# Reshaping a nanobody against a bacterial NIPSNAP protein

The surface this nanobody covers joins a strand, which offers backbone hydrogen bonds, to neighboring helices dotted with charged side chains. It belongs to a bacterial NIPSNAP domain-containing protein.

Target: MAKEYQLRMYDVAEGKMDDFLAIFPAVVEARRSVGFDVVGVWTIPEENKFVWIVSTEAPGGIDALADAYHASPLRAAIHPEPASFLDKIETVSMQAVAF

Starting nanobody: QVQLVESGGGLVQAGGSLRLSCAASGRSLENFDVGWFRQAPGKEREIVGAIRLLNGETYYADSVRGRVTISRDYAQNTVYLQMNSLKPEDTAVYYCAAGEFNKKADVPDESNYKYWGQGTQVTVSS

In silico complex, binder last:
């Protein structure tokens, strides 16, 4: 199976980065439970942004796993809602470059 | 990319109801806002309403408030526009559109919606 990668870029609401970072491990656990790999996680403090990369080799790819994540019991148990700390979400499919 | 396909349009008598569907493929809409727009002949395209899929929040234009409901089928990656008490003035091509979540975006602004369907015709006869 070809490995799919997705870049996830979040604008975090003013003053909410610590709150978001506190809930983020639960997001990772839920994403992993349905088959996501977490490639890396970063903040860009000067811009109050949060960036991470996920991947999978699973059938149906990133989009099928996203649907499974939002249907999962672990996602349903996450409180407060992670998006309540965010102003904007952008996601982009990426292709690996060999070198 | 996201592909959107509208369906459910047709001819209906004034006072009647229609349910439009917007089926999405290509990407999960998990982080998207979905808007319904319409364009009558000779008029500018205008928003009808929108739903924020992250949390289910909805927006409705004043011209349709109380007559339309937007909902989502979580299992089928589909957004619906239920229209009731239809009037001849509701005759238009209806489009669904999707853009990624942005809390600060002006919901009626078409520039916030990157992906658009081809439209479905709704005709309301008197």
């Amino acid at each position: 199976m070809a490995k799919e990668y997705q870049l996830r870029m979040y604008d975090v609401a003013e003053g909410k980065m610590d709150d978001f970072l506190a809930i983020f491990p639960a997001v990772v656990e839920a994403r992993r439970s349905v088959g996501f790999d977490v490639v890396g996680v970063w903040t860009i403090p000067e811009e109050n942004k949060f960036v991470w990369i996920v991947s999978t080799e699973a059938p149906g790819g990133i989009d099928a796993l996203a649907d499974a994540y939002h249907a999962s019991p672990l996602r349903a148990a996450i409180h407060p809602e992670p998006a309540s700390f965010l102003d904007k979400i952008e996601t982009v499919s990426m292709q690996a470059v060999a070198f | 990319q996201v592909q959107l396909v509208e369906s459910g349009g047709g001819l209906v008598q004034a006072g009647g109801s229609l349910r439009l569907s917007c089926a999405a493929s290509g990407r999960s809409l998990e982080n998207f806002d979905v808007g319904w727009f319409r364009q009558a002949p000779g008029k500018e395209r205008e928003i009808v309403g929108a739903i924020r899929l992250l949390n289910g929040e909805t927006y409705y234009a004043d011209s349709v408030r109380g007559r339309v409901t937007i909902s989502r089928d979580y299992a089928q990656n589909t957004v619906y526009l239920q229209m009731n008490s239809l009037k001849p003035e509701d005759t238009a091509v209806y489009y669904c559109a999707a853009g990624e979540f942005n809390k600060k975006a002006d919901v009626p602004d078409e520039s916030n919606y990157k992906y658009w369907g081809q439209g479905t015709q709704v005709t309301v006869s008197s």

Every structure and verdict here reflects a prediction model's view of the interface, not a lab measurement. Numbering is sequential along each chain, rather than following an antibody scheme. Mutations are always in the binder, and the baseline is the best design so far.

## G to S at position 26, N to K at 102, K to R at 103

In CDR1, G26 grazes target D63. In CDR3, N102 rests on target K88, and K103 hydrogen-bonds to the backbone of target L86 and D87. Predicted verdict: an impaired binder.

R103 gains backbone bonds and a salt bridge, but binder K104 loses its bridge to target D87. Placing K102 against another lysine may also hurt.

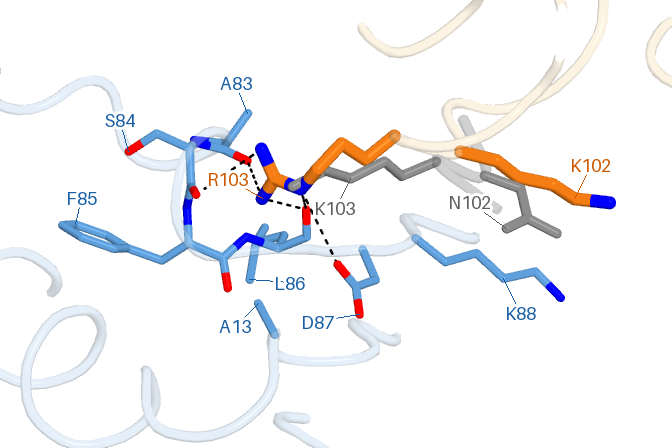
K to R at 103 and N to K at 102 near target D87 and K88, with old side chains gray, new ones orange and the target blue. Only one of the repeated predictions is pictured each time, with dashes for its possible hydrogen bonds; the description keeps to bonds found in a majority of the models.

## R to T at position 27, S to F at 28, F to Y at 101

R27 hydrogen-bonds to target T91 and S28 to target D63 and D67, while F101 lies along the target's L86 to I89. The takeaway: predicted binding deteriorates.

Y101 keeps its packing, but T27 and F28 give up their hydrogen bonds, the likelier cost.

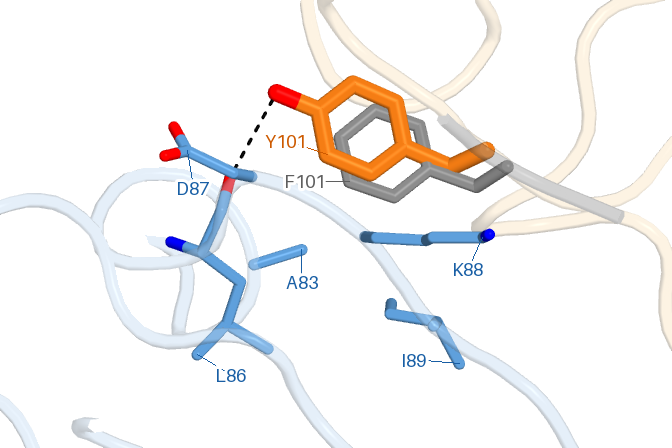
F to Y at 101 beside target L86 to I89.

## N to D at position 31

N31 leans on target I89. This variant is expected to bind about as avidly as the baseline.

D31 adds a salt bridge to target R8, perhaps offset by the cost of pulling charges out of water.

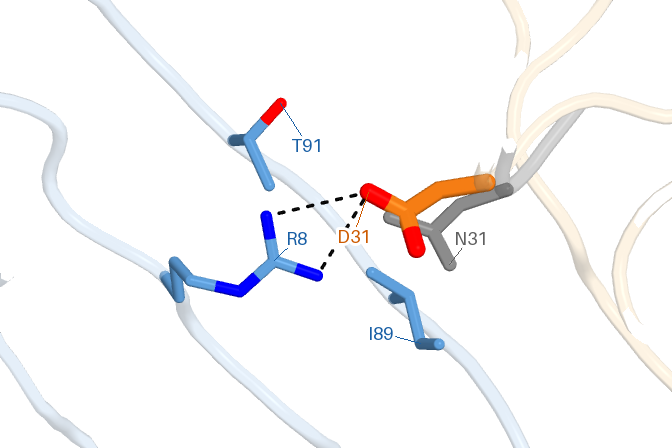
N to D at 31 near target R8 and I89.

## N to D at position 31, L to Y at 54, D to K at 106

N31 touches target I89, CDR2's L54 touches target A83 and I89, and D106 has no steady partner. In the model, this variant may well bind as tightly as the baseline.

The D31 bridge returns and Y54 meets target H70, E81 and A83, but binder E100 loses contacts. Gains and losses may cancel.

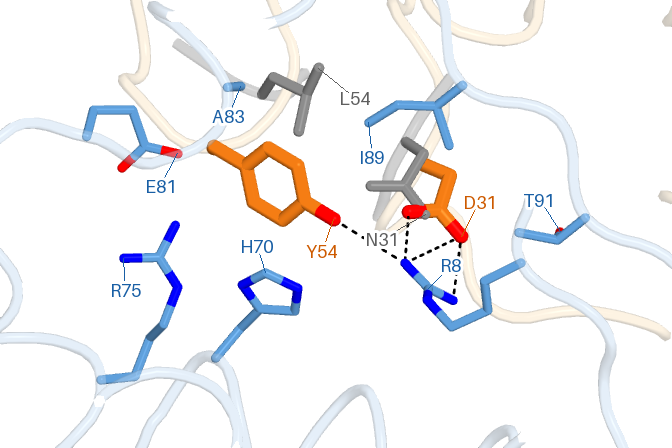
L to Y at 54 and N to D at 31 near target R8, H70 and A83.

## G to E at position 26, S to R at 28, F to P at 101

G26 and S28 sit by target D63, and F101 pairs its backbone with target I89. Carrying these mutations, the binder is severely impaired in predicted binding.

No reliable pose emerges. Proline lacks a backbone NH, so it could disrupt the strand pairing.

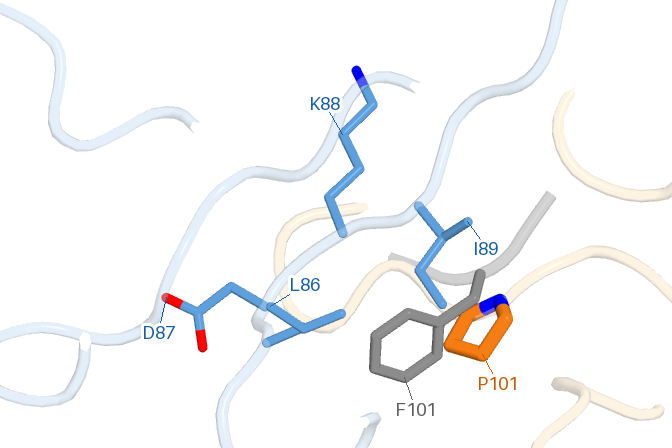
F to P at 101 by target L86 to I89.

## E to L at position 30, E to V at 100, N to E at 102

E30 forms salt bridges with target R8 and R31, E100 bonds to target T91, and N102 touches target K88. Engineered into the baseline, these mutations sharply loosen predicted binding.

The model cannot settle on a placement. Leaving two arginines without their acidic partner is one plausible cause.

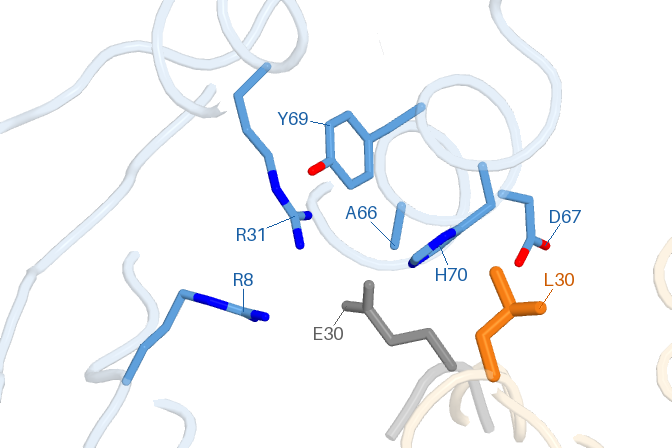
E to L at 30, overlaid on the earlier pose near target R8, R31 and H70.

## G to K at position 26, N to D at 31, L to N at 54

G26 brushes target D63, N31 meets target I89, and L54 spans target A83 and I89. Predicted verdict: an improved binder, and the new baseline.

D31 bridges to target R8, N54 keeps only target A83, and K26 stays peripheral. D31 alone was neutral, so the others or the combination probably matter, though the contacts don't show how.

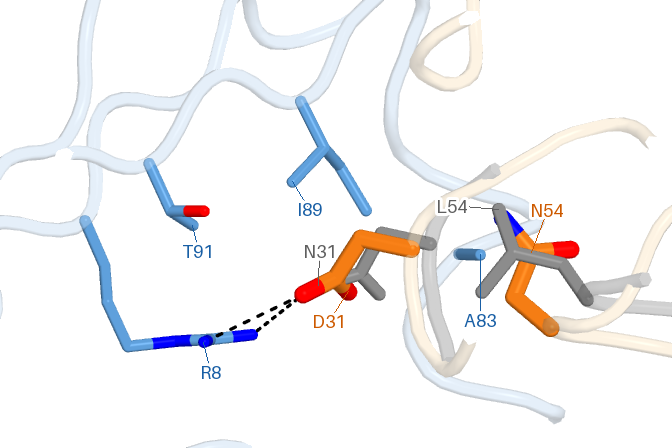
L to N at 54 and N to D at 31 near target R8, A83 and I89.

## N to L at position 55

N55, in CDR2, has no lasting target contact. Here's the takeaway: predicted binding improves, and L55 is carried forward.

Leucine packs against target A83 and S84, probably adding nonpolar contact over these small side chains.

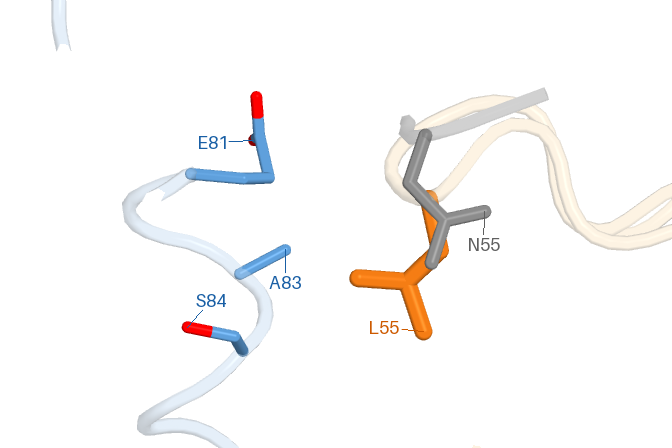
N to L at 55 beside target A83 and S84.

## S to H at position 28, E to S at 30, N to Q at 102

S28 bonds to target D63 and D67, E30 to target R8, R31 and H70, and N102 rests on target K88. This variant is predicted to bind far less avidly than the baseline.

H28 and Q102 keep similar contacts. S30 still reaches target H70 but loses both salt bridges, making it the main suspect.

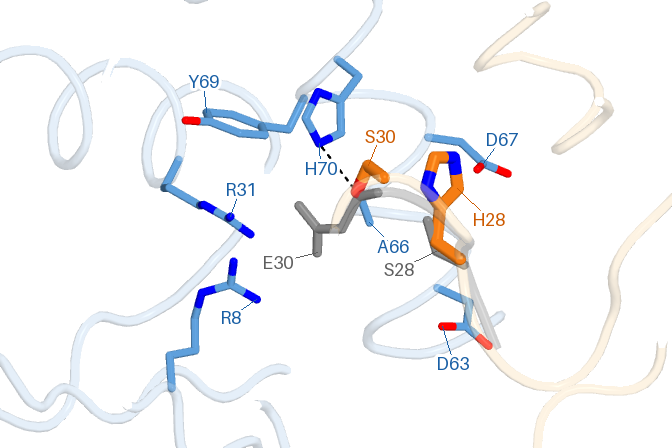
S to H at 28 and E to S at 30 near target R8, R31 and D67.

## K to G at position 26, N to Y at 54, L to D at 55

K26 skims target D63, N54 touches target A83, and L55 covers target A83 and S84. As modelled, this variant may well bind less tightly.

Y54 adds contact with target E81, but D55 abandons leucine's packing and brings a like charge near E81, probably a poor trade.

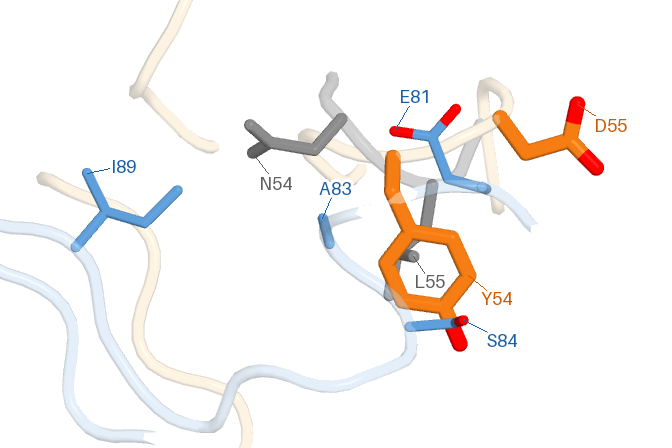
N to Y at 54 and L to D at 55 near target E81, A83 and S84.

## G to V at position 99

G99, in CDR3, makes no steady target contact. Carrying valine, the binder is essentially unchanged in predicted binding.

V99 finds no partner either. Binder E100 loses its contacts with target E90 and T91, hinting that they count for little overall.

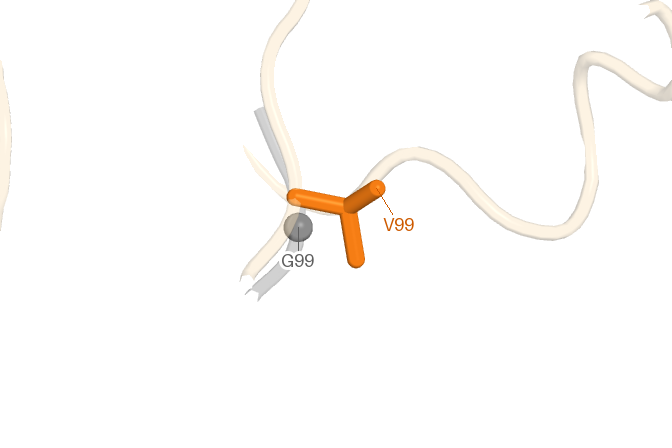
G to V at 99, with no target residue close enough to draw.

## R to N at position 27, E to D at 100, F to I at 101

R27 and E100 bond to target T91, and F101 covers target L86 to I89. Together, these mutations greatly loosen predicted binding.

The bonds to T91 vanish, D100 still faces the acidic target E90, and I101 holds only target I89. Shorter side chains seem unable to span this strand.

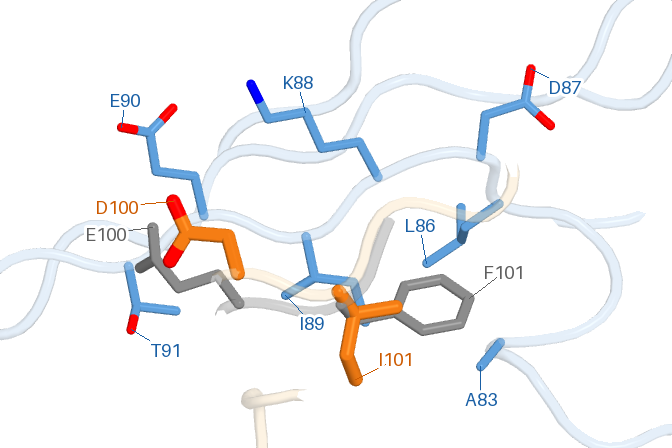
F to I at 101 and E to D at 100 along target L86 to T91.

## N to V at position 54, N to D at 102, K to R at 103

N54 touches target A83, N102 touches target K88, and K103 bonds to the backbone of target S84, L86 and D87. Predicted verdict: an equivalent binder.

V54 and D102 keep the same partners. R103 adds a bond to target A83 and a bridge to target D87, possibly offset by binder L55 leaving target S84.

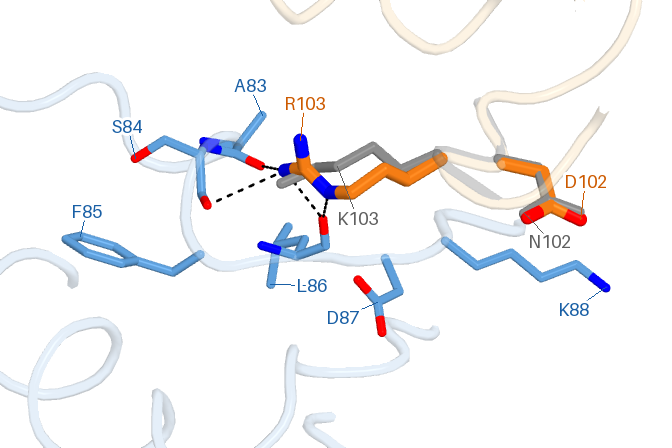
K to R at 103 and N to D at 102 near target D87 and K88.

## R to N at position 27, S to R at 28, K to R at 103

R27 holds target T91, S28 holds target D63 and D67, and K103 binds the target backbone around L86. The takeaway: computed binding deteriorates.

R28 bridges to target D67 and R103 reaches target A83, apparently too little to replace CDR1's lost bonds to T91 and D63.

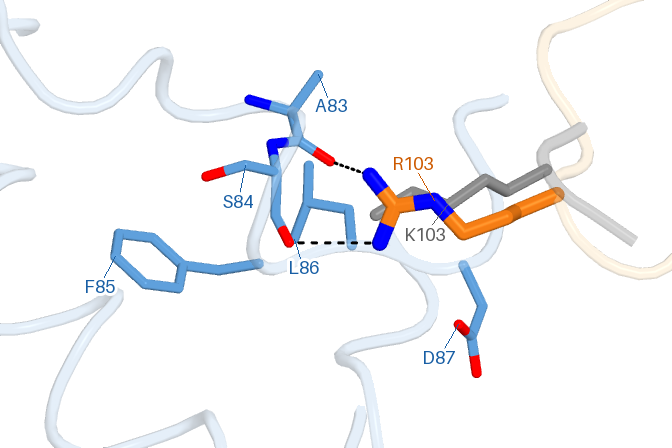
K to R at 103 beside target A83 to D87.

## K to L at position 26, L to F at 55, F to G at 101

K26 grazes target D63, L55 covers target A83 and S84, and F101 lines the target strand. This variant is expected to bind far less avidly.

L26 remains peripheral, F55 slips off its patch, and G101 loses both packing and backbone pairing. Those two losses probably explain the drop.

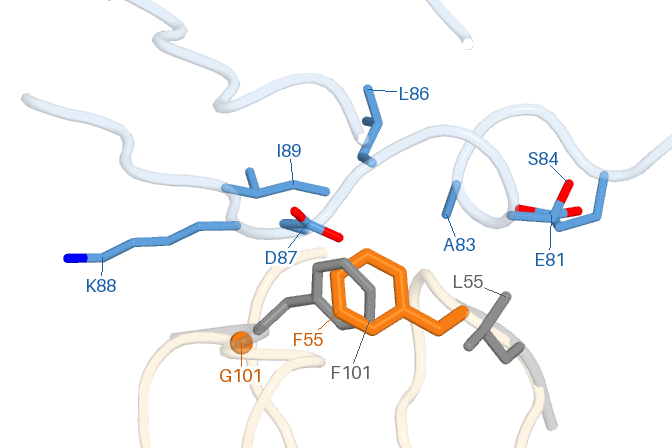
F to G at 101 and L to F at 55 near target A83 and I89.

## L to V at position 53, E to L at 100, K to R at 103

L53 has no steady partner, E100 bonds to target T91 beside the like-charged E90, and K103 grips the target backbone. In the model, this variant may well bind more tightly, and it becomes the baseline.

V53 stays out of contact, L100 only brushes the strand, and R103 adds a backbone bond to target A83. Relieved repulsion may help, but no mutation is isolated, and earlier R103 variants brought no gain.

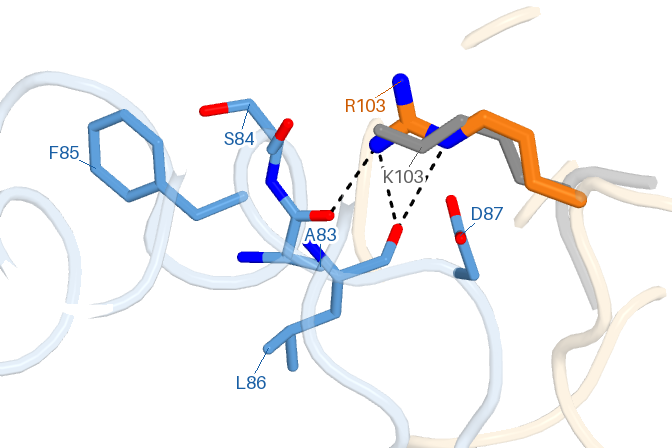
K to R at 103 against target A83 to D87.

## D to L at position 31, F to Y at 101, R to N at 103

D31 bridges to target R8, F101 follows the target strand, and R103 bonds to the backbone of target A83, S84, L86 and D87. With these mutations, predicted binding is badly impaired.

No dependable pose appears. Y101 kept its packing earlier, so suspicion leans toward the nonpolar L31 and the short N103.

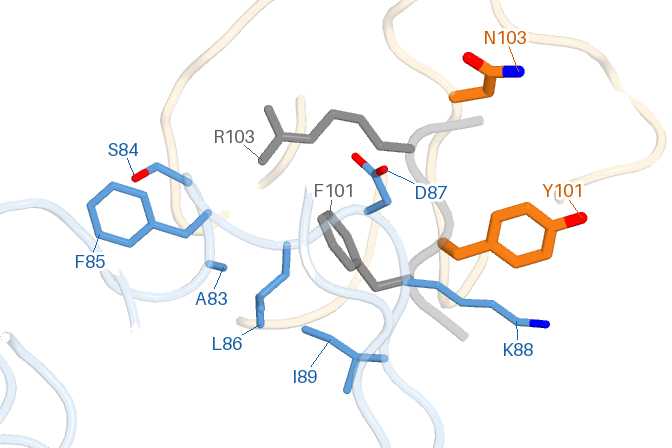
F to Y at 101 and R to N at 103 by target A83 to I89.

## E to Y at position 30, F to W at 101, N to S at 102

E30 pairs with target R8 and R31, while F101 and N102 lie against target K88. Built into the baseline, these mutations drastically loosen predicted binding.

The placement is again uncertain. Tyrosine cannot supply the charge, and tryptophan may crowd the strand.

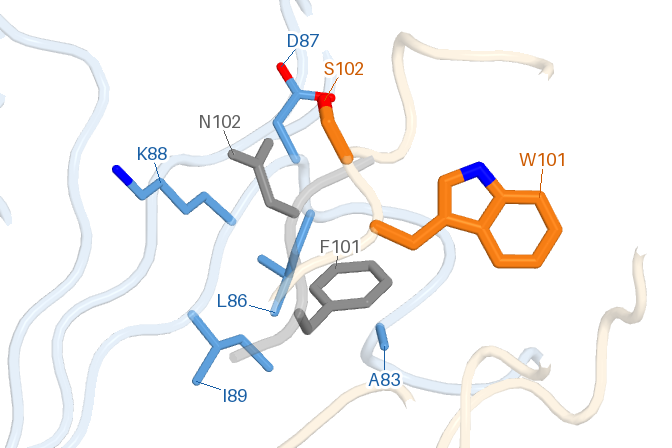
F to W at 101 and N to S at 102, overlaid on the earlier pose near target K88.

## K to R at position 26, L to R at 100, F to L at 101

K26 and L100 skim target D63 and T91 respectively, and F101 covers target L86 to I89. Predicted verdict: a greatly impaired binder.

R26 stays peripheral and R100 bonds to target T91, but binder R27 loses its bond to that backbone. L101 gives up both packing and pairing, probably the larger cost.

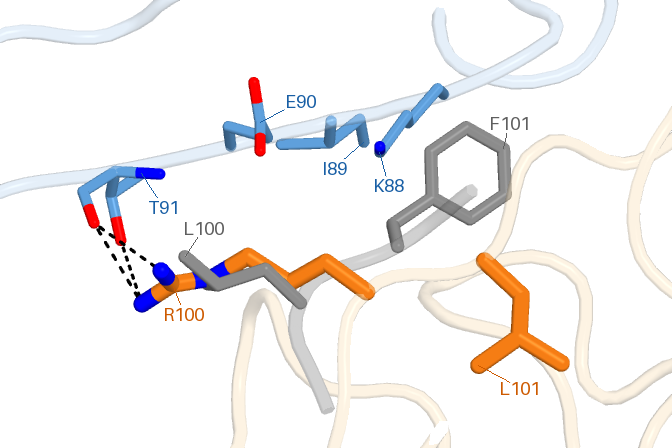
F to L at 101 and L to R at 100 near target K88 to T91, with the old binder overlaid on the new pose.

## What this target wants

The best design carries K26, D31, V53, N54, L55, L100 and R103. Its predicted binding is far better than the start's, with a confidently modelled interface.

Final nanobody: QVQLVESGGGLVQAGGSLRLSCAASKRSLEDFDVGWFRQAPGKEREIVGAIRVNLGETYYADSVRGRVTISRDYAQNTVYLQMNSLKPEDTAVYYCAAGLFNRKADVPDESNYKYWGQGTQVTVSS

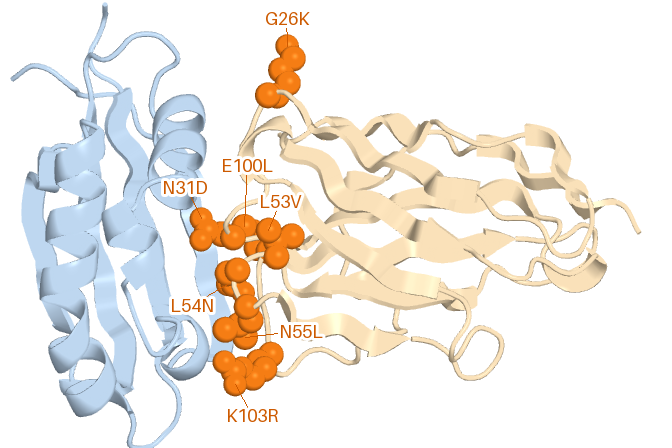
The final complex, with the target pale blue, the binder pale orange and the changed side chains as orange spheres.

The predictions favor phenylalanine at binder position 101, lying along target L86 to I89, and glutamate at 30, facing target R8 and R31. They also favor R27 bonding to target T91 and a small, polar S28 by target D63 and D67. Every variant replacing any of these fared worse, though always alongside other mutations.

Leucine at 55, over target A83 and S84, is the only gain traced to one mutation. Position 103 appears to suit a long, basic side chain that reaches the target backbone. Aspartate at 31 complements target R8 but is neutral alone, and positions 54 and 102 tolerate some variety.

The predictions argue against removing the charge at 30, shrinking the side chain at 101, or putting an acid or bulky ring at 55. Leucine serves at 100, where an acid near target E90 appears dispensable.